# Nanobody design against an Enterobacterales antirestriction protein

This site on an antirestriction protein from Enterobacterales posed two chemical problems at once. A binder had to supply hydrogen-bond partners for the backbone of an exposed strand while covering the largely nonpolar helical surface beside it.

Target: MALVHQSDGGFFVCPQTEKTYRVEVHSNYYRGEMSAQALGMTVSLYALCVLAESGHDFIIESYHRLRDFAVRHPEWAAIGGAID

Starting nanobody: DVQLVESGGGLVQPGGSLRLSCAASGRTHSTYSRGWFRQAPGKAREFVVAIWRHGFTIDAVSLEGRFTISRDNAKNTVYLQINSLRPEDTAVYYCASDSTGRFGFIVDSEFWEYWGQGTLVTVSS

A model of the two together, with the target as the first chain:
């Protein structure tokens, strides 16, 4: 497992594996497959979203920085669909 | 503290199905995720499937969709439905629970907080 630091100050955690994972999200009906890296970005975005309920500007900014990075990822269709 | 008890293991034939249960007790209101891992003799503990309280499920694609997690919140219980059983599915199956919110580590057994004692599934003809 590794912490991956973004050049713009964002971060996420991902498993260090070539395995791929199927993700299903009941609330928005998303179903898809992701690499370990895409899964790490997805779960990190959800973690930041939950923590952002505190209203803390640092957490809110961290969420947006990671999201900005994630939209450029080759698997954005999967990541964006899961977090939508 | 959370206590987890697995049940439902046993001997099954290849091609069969089995449903495992994992009942949780104790301070379960802060539980964020529940999951299933397995460990065959001489092998590392392997991620099977997990569910978050926000309605996400994650499973390993290599297991070909044969493993499905479901949850009964009223009973604080999660289930593992195993279909199309194969001899390589023989293992001790462990359920796990986490309240720390370390979501990026969900597929890594090292970072889960509470574990059951396991239930043995043996697949042989």

Numbering runs sequentially along each chain, without an antibody scheme. Initially, the nanobody's CDR2 loop paired with the target backbone at R22, E24 and H26, while CDR3 covered target V13, P15, V43 and A47. Each design made swaps in the template, the best nanobody so far. All structures and binding effects were computed, and only experiments could confirm them.

Design 1. V107P was predicted to strengthen binding and became the template. In CDR3, valine had rested against target P15 and Y21; proline kept both and added target L39. Its compact ring may have fitted this nonpolar patch better while stiffening the loop.

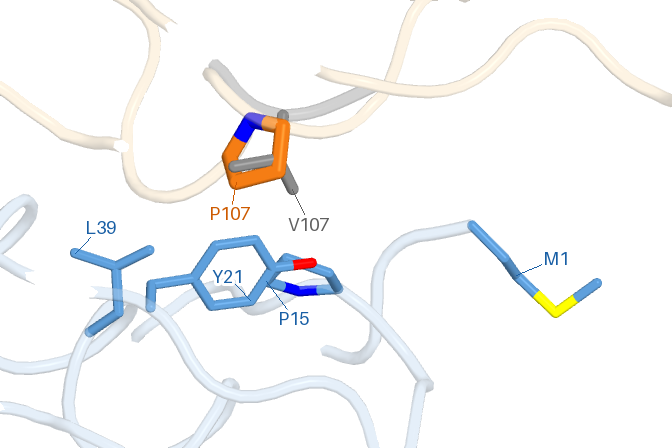
V107P beside target M1, P15, Y21 and L39, with the old side chain gray, the new one orange and target residues blue. Throughout, dashed lines are the polar contacts of just the one model drawn; the text counts only contacts that most of the models share.

Design 2. With F56L, G104E and D108Y, predicted binding was far weaker. In CDR2, F56 had covered target V23, V25, T42 and Y46, whereas G104 and D108 in CDR3 only grazed the target. No reliable pose emerged, so contacts could not identify the damaging swap.

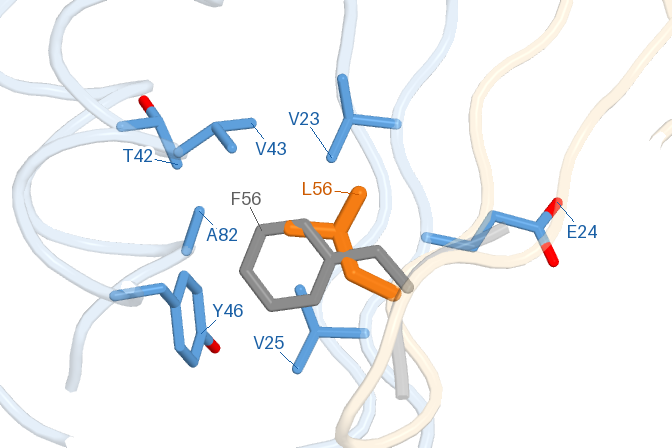
F56L near target V23, V25, T42 and Y46.

Design 3. G104S was predicted to be harmless, and the template stayed. Glycine had brushed target V13, C14, P15 and V43, while serine made no lasting contact. Those faint contacts apparently contributed little.

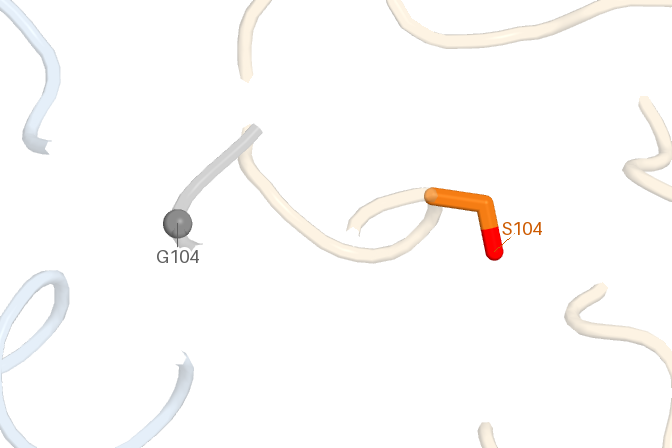
G104S, with the old binder laid onto the new pose and no target residue close enough to draw.

Design 4. F103L left predicted binding about the same and was not kept. The CDR3 phenylalanine had touched target F11, S44, A47, L48 and L51; leucine reached only A47. A smaller nonpolar group seemed sufficient, despite the lost contacts.

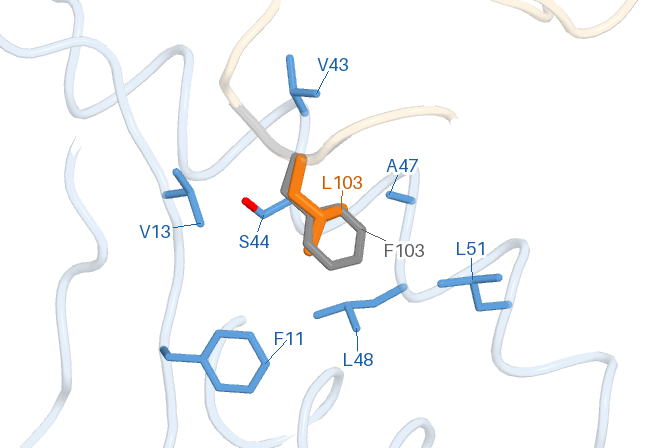
F103L among target F11, S44, A47, L48 and L51.

Design 5. The combination of G55D, T57P and F105W was predicted to bind far worse. The pose shifted, D55 found no stable partner, and binder residue 105 moved from target A2 and V13 to V43. P57 lay against target Y46, without threonine's backbone hydrogen bond to target E24, which binder D59 now engaged. Proline lacks an amide hydrogen and may have disrupted strand pairing, although it was not tested alone.

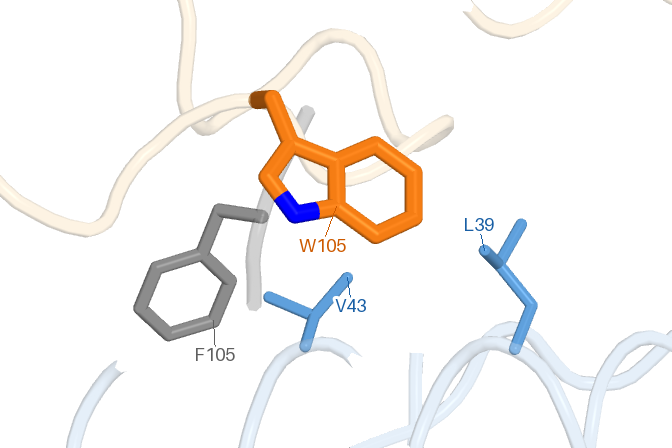
F105W near target L39 and V43, with the old binder laid onto the new pose.

Design 6. P107F was predicted to be very harmful. Phenylalanine touched the same target residues, P15, Y21 and L39, but framework A60 replaced F47 against target Y21. The contacts alone hardly explained so large a loss; extra bulk may have distorted a snug fit.

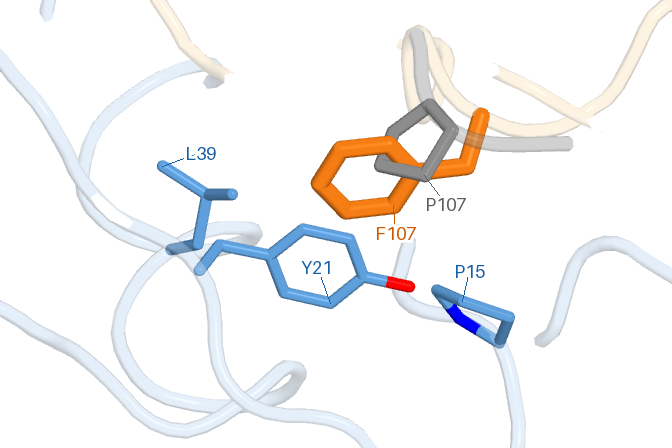
P107F beside target P15, Y21 and L39.

Design 7. F105R was predicted to weaken binding. This CDR3 position kept target V13 but lost target A2, and binder H54 left target Y46. A charged group was probably a poor match for these nonpolar neighbors.

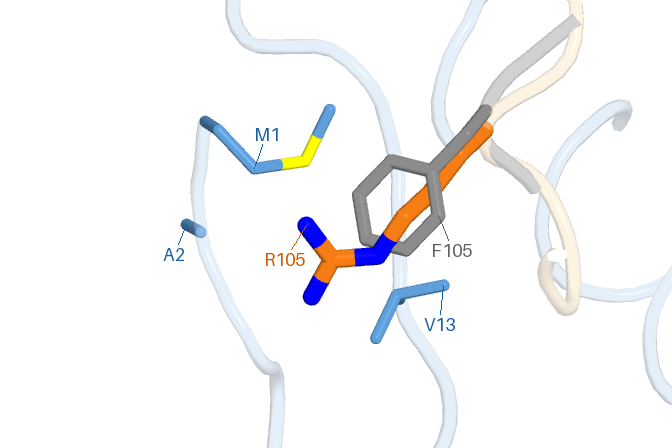
F105R near target M1, A2 and V13.

Design 8. F111Y made little difference to predicted binding and was set aside. The CDR3 phenylalanine had rested on target A2, whereas tyrosine held no consistent contact, suggesting that this interaction was dispensable.

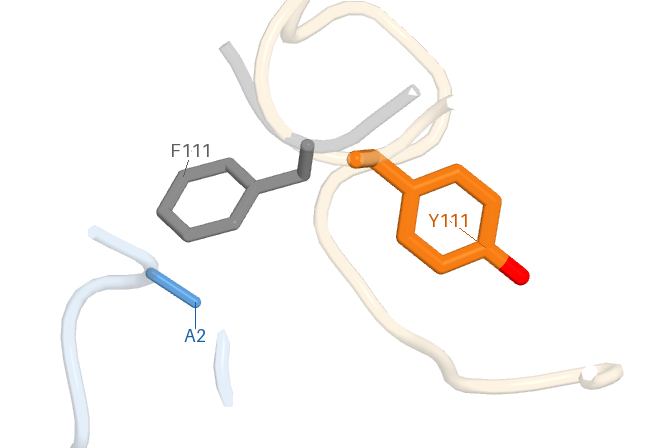
F111Y beside target A2.

Design 9. The D108F design was predicted to bind more weakly. Aspartate had skimmed target M1 and A2. Phenylalanine settled on target P15, while binder P107 lost that contact. The large ring may have displaced a useful neighbor, a cost that binder R53's new contact with target V50 did not offset.

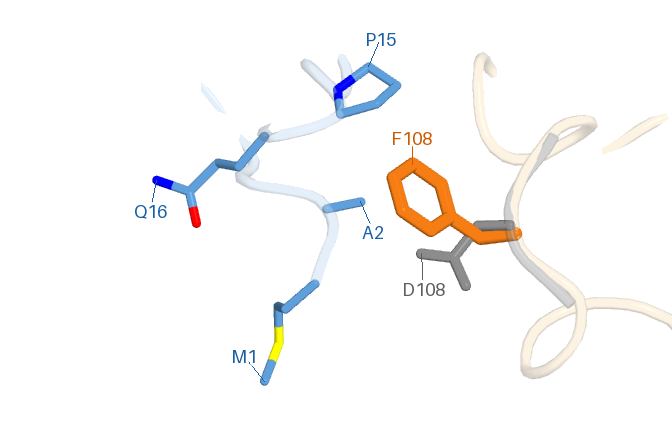
D108F near target M1, A2, P15 and Q16.

Design 10. Together, W52V, I58W and F103H were predicted to be harmful. In CDR2, V52 kept target Y46 but lost V43, while W58 kept target L39 and traded Y21 for V23 and V43. H103 retained none of phenylalanine's contacts. Its greater polarity may have suited the target helix poorly, but the three effects could not be separated.

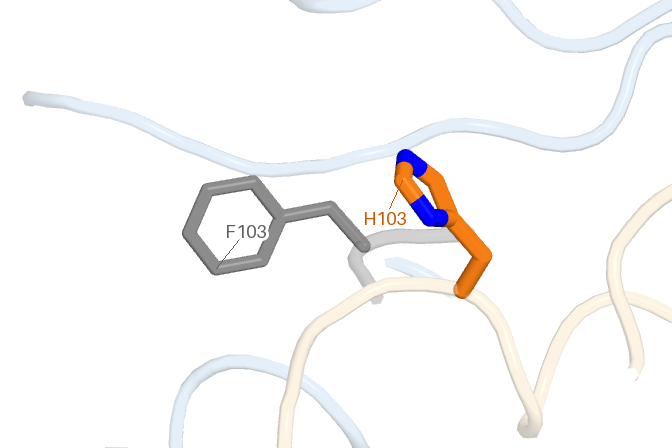
F103H, with the old binder laid onto the new pose and no target residue within drawing range.

Design 11. Predicted binding was much weaker with I58R, P107L and F111W, and no dependable pose was found. Binder I58 and P107 had shared target Y21 and L39, while F111 had touched target A2. Introducing charge and extra bulk at the shared patch was a plausible, unproven cause.

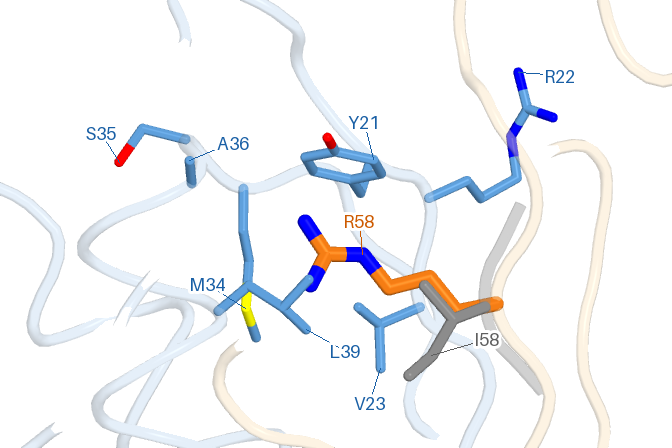
I58R near target Y21, V23 and L39, with the variant laid onto the earlier design's pose.

Design 12. W52Y, F56L and I106L were jointly predicted to be harmless, leaving the template unchanged. Y52 kept target V43 but lost Y46, L56 retained target V23, V25 and Y46, and L106 in CDR3 gained a glancing contact with target V13. Leucine apparently could stand in for the ring at 56, making it a less likely cause of design 2's result.

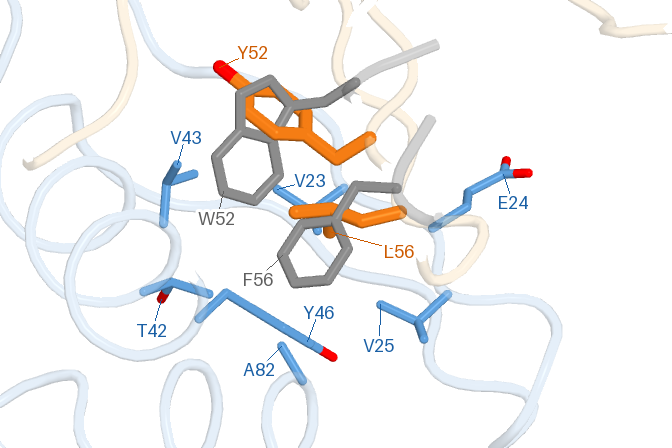
F56L and W52Y near target V23, V25, V43 and Y46.

Design 13. After F111L, predicted binding was essentially unchanged, and the swap was dropped. Leucine touched target M1 instead of A2. Binder F105 moved from target V13 to V43, and binder I106 gained target M1 and P15, suggesting that CDR3 could rearrange at little cost.

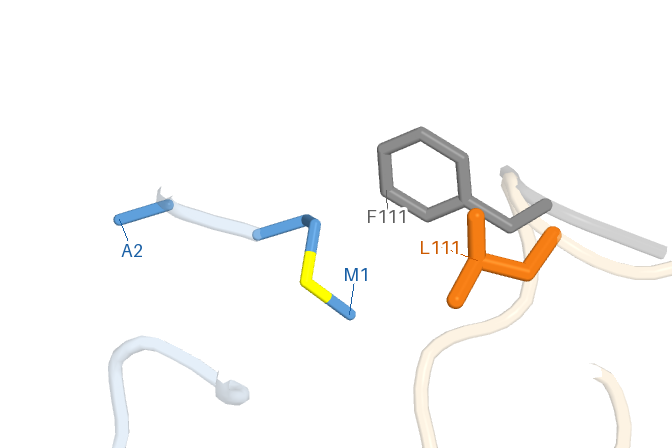
F111L beside target M1 and A2.

Design 14. D108R was predicted to weaken binding greatly. Arginine only brushed target M1 and P15, much as aspartate had brushed M1 and A2, while binder F105 lost target V13. These small changes did not explain the size of the effect, though length or positive charge may have unsettled the loop.

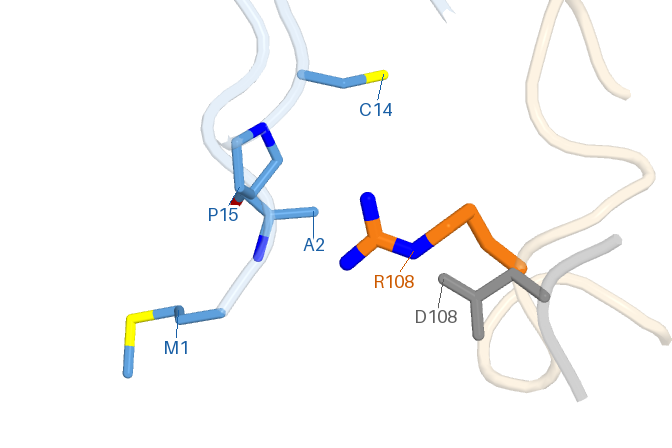
D108R near target M1, A2, C14 and P15.

Design 15. The design carrying F56L, F105G and D108Q was predicted to bind more tightly and became the template. L56 kept only target Y46, G105 gave up target A2 and V13 and grazed V43, and Q108 lay against target P15. Elsewhere, binder R53 reached target V50, binder I106 reached target V43, and binder H54 formed a backbone hydrogen bond with target S27. Glycine's flexibility may have let the loops settle closer, but no swap could be credited individually.

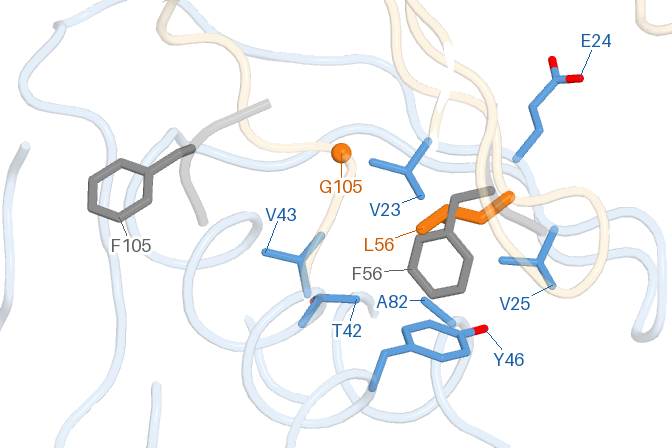
F56L and F105G with target V23, V25, V43 and Y46.

Design 16. L56S, I106L and E110Q were predicted to be very harmful together. S56 left target Y46 for V25 and a hydrogen bond to the target H26 backbone. L106 added target V13, P15 and L39, while Q110 in CDR3 remained peripheral. However, binder W52, R53 and H54 lost their links to target A47, V50 and S27, respectively. Since I106L had been tolerated in design 12, losing nonpolar bulk at 56 was a reasonable suspect.

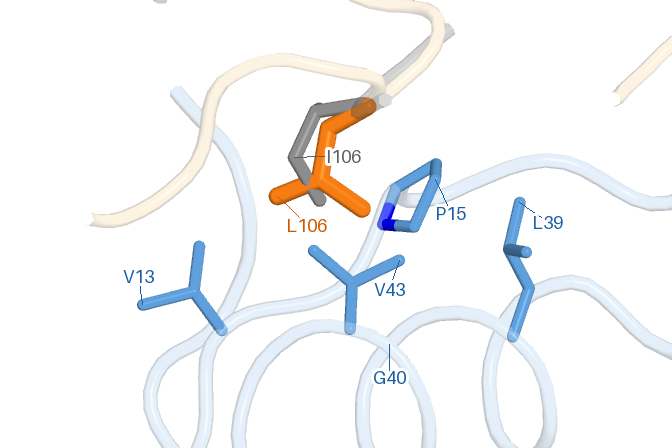
I106L among target V13, P15, L39 and V43.

Design 15 was the best overall. It carried F56L, F105G, V107P and D108Q, and was predicted to bind far better than the starting nanobody, with a confidently modelled interface.

Final nanobody: DVQLVESGGGLVQPGGSLRLSCAASGRTHSTYSRGWFRQAPGKAREFVVAIWRHGLTIDAVSLEGRFTISRDNAKNTVYLQINSLRPEDTAVYYCASDSTGRFGGIPQSEFWEYWGQGTLVTVSS

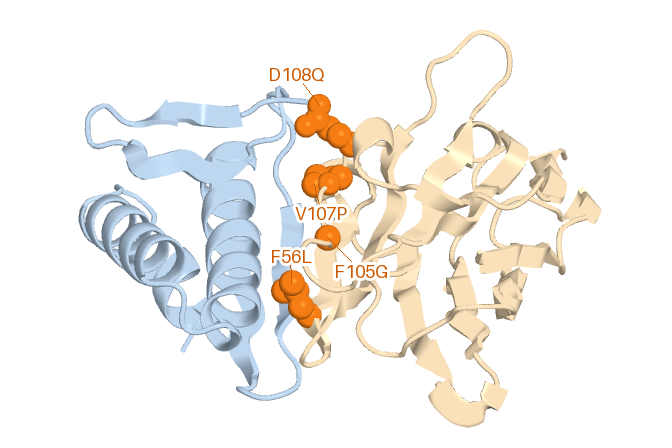
The final complex, with the target pale blue, the binder pale orange and side chains that differ from the start as orange spheres.

For this target, the predictions favored a binder that paired backbones through H54, G55, T57, D59 and V61, supported by salt bridges from E46 and D59 to target K19 and R22. They favored nonpolar cover from binder F47, I58 and P107 around target Y21, with compact proline at 107 the only swap predicted to help on its own. Along the target helix, they accepted an aromatic residue at binder position 52 and phenylalanine or leucine at 56 and 103. Glycine at 105 and glutamine at 108 were favored as a set with L56, while 111 was permissive.

The predictions argued against phenylalanine at binder positions 107 and 108 and arginine at 105 and 108. Less certainly, because the evidence came from combined swaps, they also discouraged proline in the pairing strand and polar or charged side chains at 56, 58 and 103.